The starting design is a nanobody that sits against a largely helical patch of its target, a Fido domain-containing protein from the DPANN group, touching it with all three CDR loops and some framework.

Target: MLEKNEVIKMKKNGIIILDKEEIIETNKIFNSGKLINESLDFLEAKIKAKKLRKDIKESIAAIACIYWNEIIINHPFIDGNKRTSVEVMLNFLHSNNFRIKCEMNSLIYMSLKIANKDIPQEKLIAWVLEKLEARK

Starting nanobody: QVQLVESGGGLVQAGGSLRLSCAASGSSFDYDFMGWYRQAPGKERELVAAIDDDGTDIYYADSVKGRFTISRDNAKNTVYLQMNSLKPEDTAVYYCAAEEKGSPNFYWGQGTQVTVSS

Predicted complex (target, then binder):
């Protein structure tokens, strides 16, 4: 029983969002969690400001892609940014009762496309949305 | 060196209004995301309001909704915060923040004090 350790999750119109500390803890799985810039503060602001779509599934896909793209592009950690971006995106989906139906190699490949700026954001969102399914 | 410069802070009675402005000094580039943060003594810095480059994505903290309005003038690379119906709880140093368009560069102002007396 973990009642005293229950944390009130940050929400945006009913969508659970991950805070800066949760992203740092995720990087500690792969590296040190040490930040080299302040991009995570701007990431949090961007997600809080994001205008939601009418369909919750589309909003979830769009926010997932913000986490994924921004962590890769802005490189907030010394190392492990690609792996951290995938894990943060998956944790966000899981917290909101979604999962992405694809092989891990597909996530790695798409991460490389993001890093090379080879995929427009709307195409990334469409890709995620196509593979997104509710958990249960 | 690019520096964000806030102005418009000061002392005001509860119920009053202030308008904060933030412009880049020496900037030759456009900004993407811009916002206002605040930090009261002994507290962590918190996001107050934020706006993207075309005004589609806007955020207000719950504590300021309906009282504060963020806007920007892209021709001047300037962001504004209109603060109405001010409360003592709004007392803080207010910081401007901006993300450079096209680059992963982020800028913070030095801060401007806002003090709301009861």
């Amino acid at each position: 029983m973990l009642e005293k350790n229950e944390v009130i999750k940050m929400k945006k119109n009913g969508i659970i969002i991950l805070d800066k500390e949760e992203i740092i803890e995720t990087n500690k799985i792969f590296n040190s969690g040490k930040l080299i810039n302040e991009s995570l503060d701007f990431l949090e602001a961007k997600i809080k400001a994001k205008k939601l779509r009418k369909d919750i599934k589309e909003s979830i896909a769009a926010i997932a892609c913000i986490y994924w793209n921004e962590i890769i592009i802005n490189h907030p950690f010394i190392d492990g940014n690609k792996r951290t971006s995938v894990e943060v995106m998956l944790n966000f989906l899981h917290s909101n009762n979604f999962r992405i139906k694809c092989e891990m190699n597909s996530l790695i490949y798409m991460s490389l496309k993001i890093a090379n700026k080879d995929i427009p954001q709307e195409k990334l969102i469409a890709w995620v949305l196509e593979k997104l399914e509710a958990r249960k | 060196q690019v520096q964000l410069v806030e102005s418009g802070g000061g002392l005001v009675q509860a119920g009053g209004s202030l308008r904060l402005s933030c412009a880049a000094s020496g900037s030759s580039f456009d900004y993407d995301f811009m916002g206002w943060y605040r930090q009261a003594p002994g507290k962590e810095r918190e996001l107050v309001a934020a706006i993207d480059d075309d005004g589609t994505d806007i955020y207000y903290a719950d504590s300021v909704k309906g009282r504060f309005t963020i806007s920007r003038d892209n021709a001047k690379n300037t962001v504004y915060l209109q603060m109405n119906s001010l409360k003592p709880e709004d007392t803080a140093v207010y910081y401007c923040a901006a993300e450079e368009k096209g680059s992963p560069n982020f800028y913070w102002g030095q801060g401007t004090q806002v003090t709301v007396s009861s």

The binder's CDR3 covers target Phe42 and Asn74, while CDR1 and CDR2 lie along target Ala45 to Lys51. Numbering is sequential, not an antibody scheme. Every structure and outcome here comes from computation, with nothing measured in an assay. Each round mutates the parent, the best binder so far.

In the first round, tyrosine 59 goes to aspartate, alanine 98 to valine, glutamate 99 to leucine and tyrosine 107 to methionine. Tyr59 rests on target Lys48 and Ala49, Glu99 meets Phe42 and pairs with Lys46, and the other two graze Phe42. Does this weaken predicted binding? Yes, greatly. The variant has no reliable placement, so contacts cannot identify the cause.

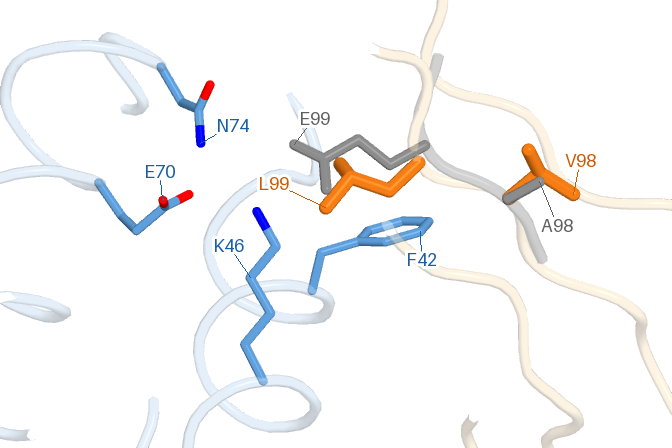
Glutamate 99 to leucine and alanine 98 to valine, overlaid on the parent's pose, with old side chains gray, new ones orange, and target residues including Phe42 and Lys46 blue. Only one of the repeated predictions is pictured each time, with dashes for its possible hydrogen bonds; the text goes by what most predictions agree on, which may be fewer bonds.

Binder Phe33 lies against target Ala45, Lys46 and Ala49. Is the phenylalanine 33 to lysine variant likely to gain or lose affinity? It is predicted to gain, and becomes the parent. Lys33 meets target Phe42 and Lys46 and forms a salt bridge with Glu70. The pose shifts, and binder Tyr37 gains a hydrogen bond to target Asp41, so the benefit may come from both charge pairing and reseating.

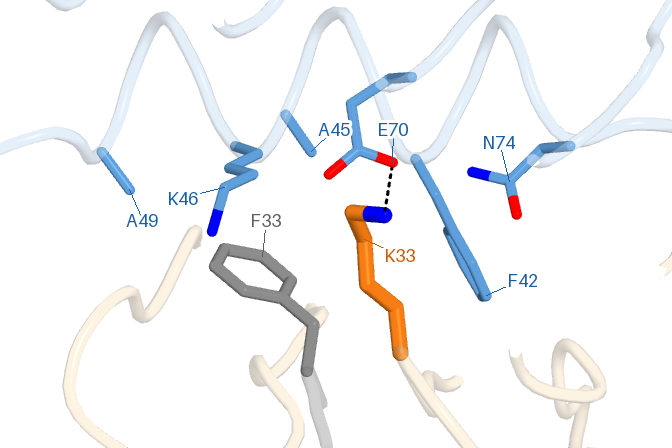
Phenylalanine 33 to lysine, near target Phe42, Lys46 and Glu70.

Next, serine 28 goes to asparagine, lysine 33 to alanine, aspartate 57 to tyrosine and glycine 102 to asparagine. Lys33 pairs with target Glu70, and Asp57 with Lys46 and Lys50; the others make little or no contact. How does predicted affinity change? It falls sharply. No dependable pose emerges, though the lost salt bridges are plausible causes.

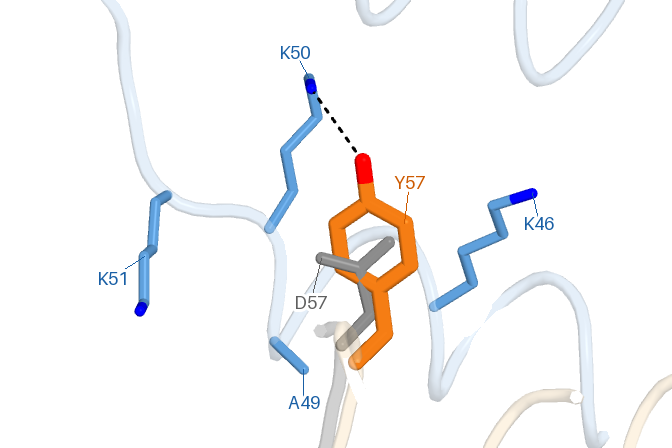
Aspartate 57 to tyrosine, near target Lys46 and Lys50.

Lysine 33 to aspartate reverses the charge facing target Glu70, while phenylalanine 106 to tyrosine alters a ring lying on target Asn37, Glu38, Ser39 and Phe42. Does the pair weaken modelled binding? Yes, severely, leaving the pose uncertain. Repulsion from Glu70 or a poorly accommodated hydroxyl could be responsible.

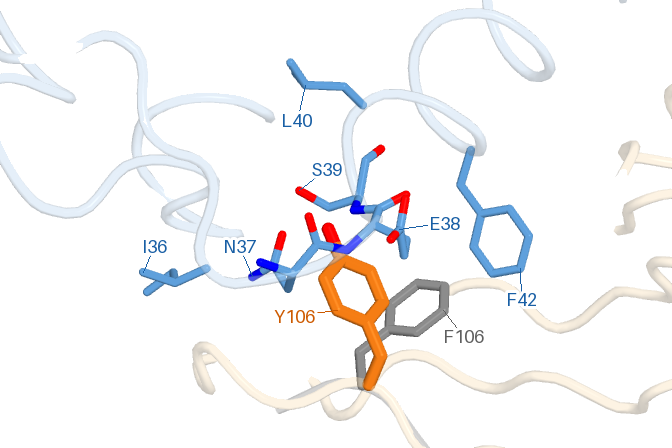
Phenylalanine 106 to tyrosine, overlaid on the parent's pose near target Asn37, Ser39 and Phe42.

Serine 103 to lysine now accompanies phenylalanine 106 to tyrosine. Ser103 only brushes target Ile73 and Asn74, while Phe106 covers its patch beside Phe42. Is affinity likely to rise or fall? A large fall is predicted, with no settled pose. Tyr106 is common to two losses, which suggests trouble without isolating it.

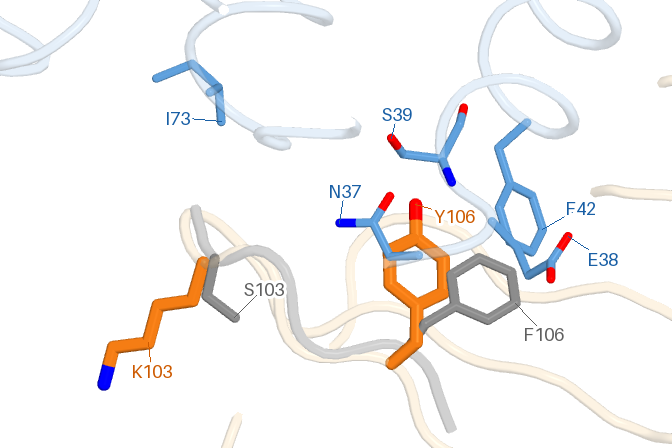
Phenylalanine 106 to tyrosine and serine 103 to lysine, near target Phe42 and Ile73.

Another round takes glycine 35 to proline, alanine 50 to valine, tyrosine 59 to arginine and serine 103 to glycine. Gly35 grazes target Phe42, Ala50 rests on it, Tyr59 meets Ala45 and Lys48, and Ser103 skims Ile73 and Asn74. What happens to computed affinity? It drops steeply. Without a trustworthy pose, crowding at Phe42 and repulsion from Lys48 remain guesses.

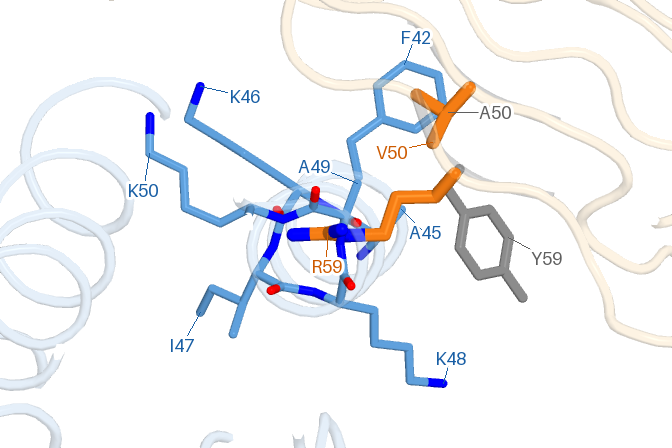
Tyrosine 59 to arginine and alanine 50 to valine, overlaid on the parent's pose near target Phe42 and Lys48.

Consider aspartate 57 to lysine, tyrosine 59 to isoleucine, glycine 102 to isoleucine and proline 104 to leucine. Asp57 and Tyr59 face the target's lysines, Gly102 brushes Ile73 and Lys117, and Pro104 touches His75 while its backbone hydrogen-bonds to Asn37. Does predicted binding weaken? Yes, greatly. The placement is unresolved, but a lysine facing target Lys46 and Lys50 may be repelled.

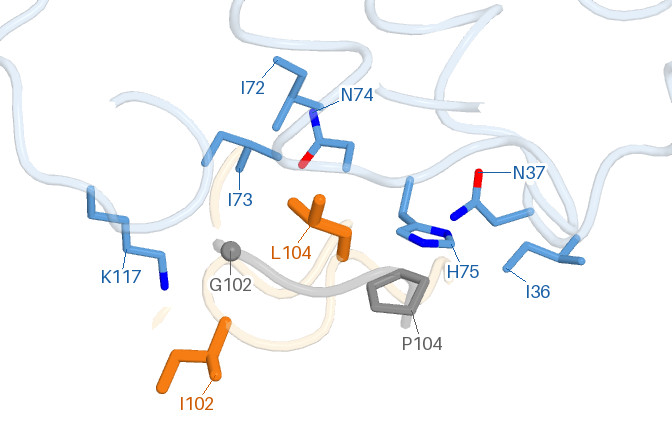
Proline 104 to leucine and glycine 102 to isoleucine, overlaid on the parent's pose near target Asn37, His75 and Lys117.

Aspartate 57 to tyrosine, alone, replaces the salt-bridge partner of target Lys46 and Lys50. Is the variant likely to gain or lose affinity? It is predicted to lose heavily. Tyr57 touches both lysines but cannot balance their charge. Binder Asp52 also loses its bridge to Lys46, and binder Lys33 now sits near that lysine, suggesting too much unpaired positive charge.

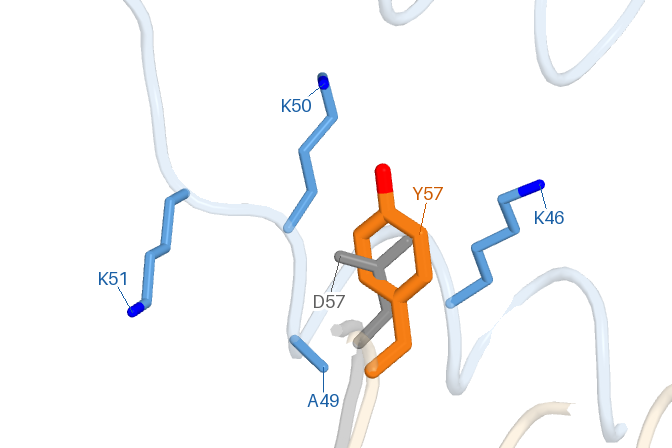
Aspartate 57 to tyrosine, near target Lys46, Ala49 and Lys50.

Now aspartate 32 goes to serine, lysine 33 to glutamine, aspartate 52 to glutamine and glutamate 99 to lysine. Asp32 and Glu99 lie near target Glu70, Lys33 pairs with it, and Asp52 pairs with Lys46. How does modelled affinity change? It goes down. Gln33 hydrogen-bonds to the backbone of target Phe42, and Lys99 to Asn74, but these probably fail to repay the lost salt bridges.

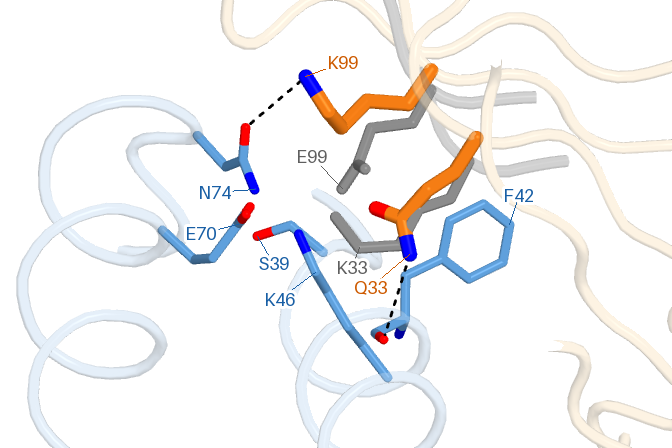
Lysine 33 to glutamine and glutamate 99 to lysine, near target Phe42, Glu70 and Asn74.

Take aspartate 30 to isoleucine, aspartate 32 to serine, glutamate 99 to leucine and glycine 102 to asparagine. Asp30 has no lasting contact, Asp32 and Glu99 sit near target Glu70, Glu99 also touches Phe42, and Gly102 grazes Ile73 and Lys117. Does this weaken predicted binding? No, it strengthens it, and all four carry forward. Leu99 nestles against target Ser39, Phe42 and Asn74, and Asn102 reaches Ile73 and Lys117. Less repulsion and better hydrophobic packing may both help, though no single mutation can be credited.

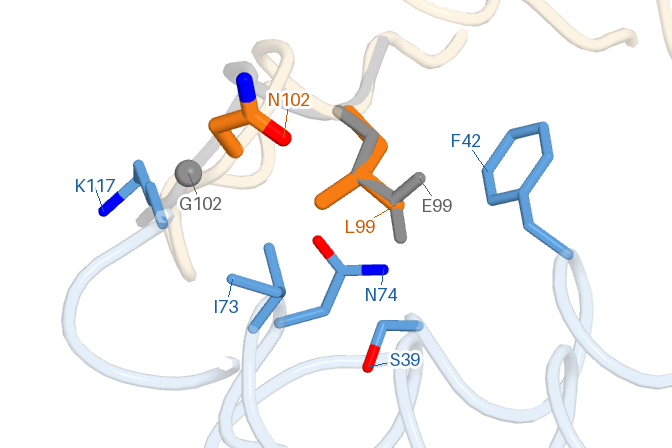
Glutamate 99 to leucine and glycine 102 to asparagine, near target Phe42, Asn74 and Lys117.

In this parent, Lys33 touches target Phe42 and pairs with Glu70 but lies near Lys46, the partner of binder Asp57. Is lysine 33 to methionine with aspartate 57 to tyrosine likely to gain or lose affinity? A gain is predicted, and both are kept. Met33 stays on Phe42, while Tyr57 spreads over target Lys46, Ala49 and Lys50. The tyrosine that hurt earlier may work here because neutral methionine avoids repelling Lys46, although the parent has also changed elsewhere.

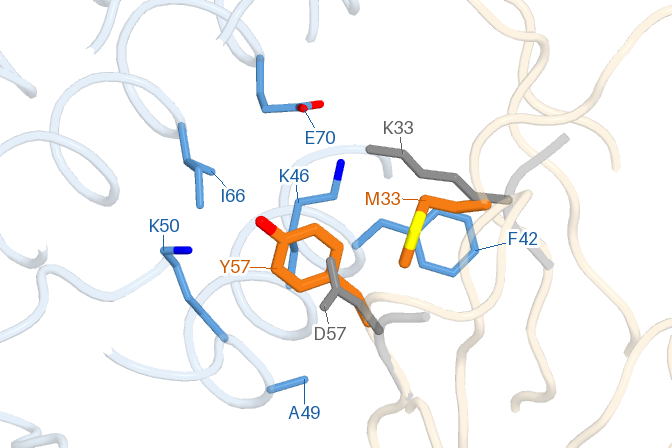
Aspartate 57 to tyrosine and lysine 33 to methionine, near target Phe42, Lys46 and Lys50.

Next come tyrosine 57 to phenylalanine, tyrosine 59 to phenylalanine, alanine 97 to valine and phenylalanine 106 to alanine. The tyrosines line the target from Ala45 to Lys50, Ala97 skims Phe42, and Phe106 covers Phe42 and Asn37 to Ser39. How does predicted affinity respond? It plunges, and the pose is unclear. Losing the large ring at 106 is one plausible cause.

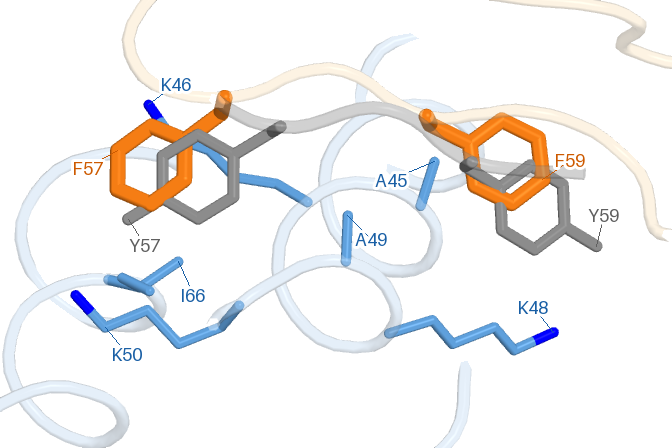
Tyrosines 57 and 59 to phenylalanine, near target Ala45, Lys46 and Lys48.

Binder Tyr57 rests on target Lys46, Ala49 and Lys50, and Ser103 brushes Ile73 and Asn74. Do tyrosine 57 to tryptophan and serine 103 to histidine weaken computed binding? Yes, substantially. Trp57 trades Lys50 for Ala45 and hydrogen-bonds to the Lys46 backbone, while His103 finds no regular partner. These modest changes do not explain so large a loss.

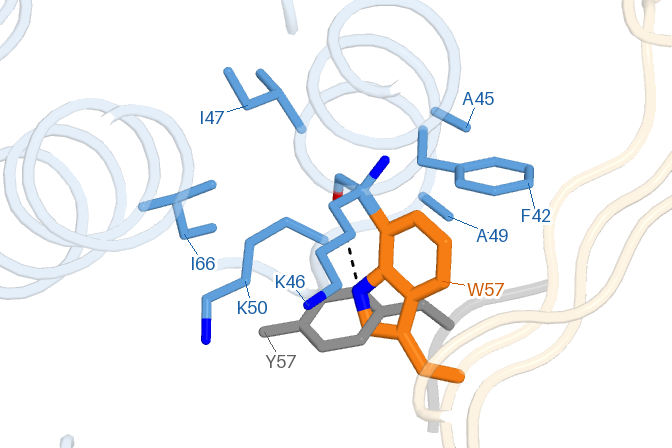
Tyrosine 57 to tryptophan, near target Ala45, Lys46 and Ala49.

Binder Ala97 only just reaches target Phe42. Is alanine 97 to arginine likely to raise or lower affinity? It is predicted to lower it greatly, with no credible pose. A long, charged side chain probably cannot fit beside that ring, so a light contact need not mean spare room.

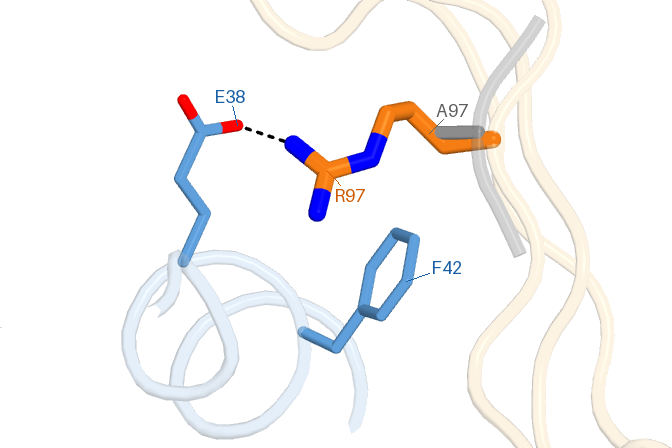
Alanine 97 to arginine, near target Glu38 and Phe42.

Here methionine 33 goes to leucine, tyrosine 57 to glutamine, isoleucine 58 to phenylalanine and phenylalanine 106 to glutamate. Met33 and Phe106 touch target Phe42, while Tyr57 covers Ala49 and Ile58 grazes it. How does expected affinity change? It falls a long way. No pose is reliable, but an acid at 106 could sacrifice packing and repel target Glu38.

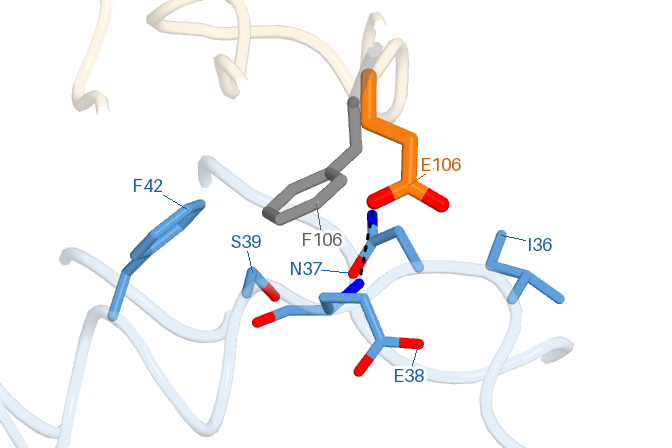
Phenylalanine 106 to glutamate, near target Glu38 and Phe42.

Consider tyrosine 57 to tryptophan, with tyrosine 59, alanine 97 and asparagine 102 each to glycine. The tyrosines span target Ala45 to Lys50, Ala97 skims Phe42, and Asn102 meets Lys117. Does predicted binding weaken? Yes, sharply. Trp57 again reaches Ala45 instead of Lys50, and the glycines make little or no contact. Lost packing and a looser backbone may both contribute.

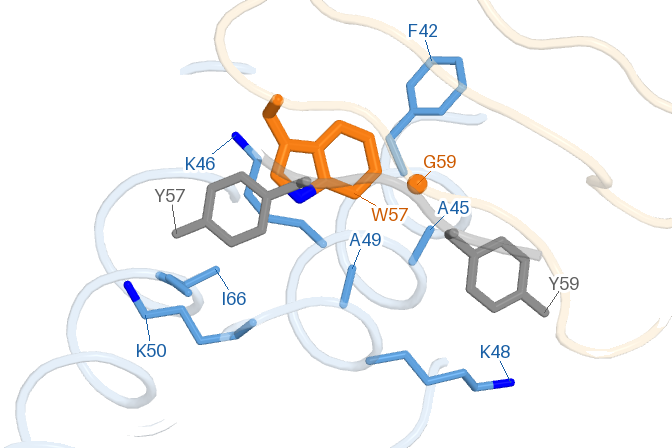
Tyrosine 57 to tryptophan and tyrosine 59 to glycine, near target Ala45, Lys48 and Ala49.

The best design overall comes from the eleventh round and is predicted, with a confident pose, to bind far better than the start. It carries Ile30, Ser32, Met33, Tyr57, Leu99 and Asn102.

Final nanobody: QVQLVESGGGLVQAGGSLRLSCAASGSSFIYSMMGWYRQAPGKERELVAAIDDDGTYIYYADSVKGRFTISRDNAKNTVYLQMNSLKPEDTAVYYCAALEKNSPNFYWGQGTQVTVSS

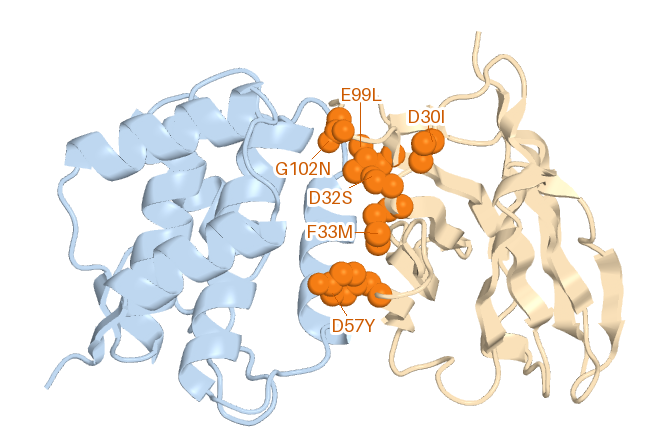
The final complex, with the target pale blue, the binder pale orange and side chains that differ from the start as orange spheres.

The predictions favor a nonpolar cradle for target Phe42, built from binder Met33, Leu47, Ala50, Leu99 and Phe106, with a small residue at 97. Along target Ala45 to Lys50 they favor tyrosines at binder 57 and 59, whose rings can lie on alanines and the hydrocarbon stems of lysines. Positions 33 and 57 are best chosen together: aspartate at 57 suits lysine at 33, while tyrosine does well with methionine. Around the edge, the favored design keeps hydrogen bonds from binder Tyr37 to target Asp41 and from the Pro104 backbone to target Asn37, with Asn102 against target Lys117 and Trp108 against target Glu38.

The clearest predicted things to avoid are arginine at 97 and trading Asp57 for tyrosine while Lys33 remains. Less directly, the combined mutations argue against acids near target Glu70, tryptophan at 57, and replacing binder Tyr59 or Phe106.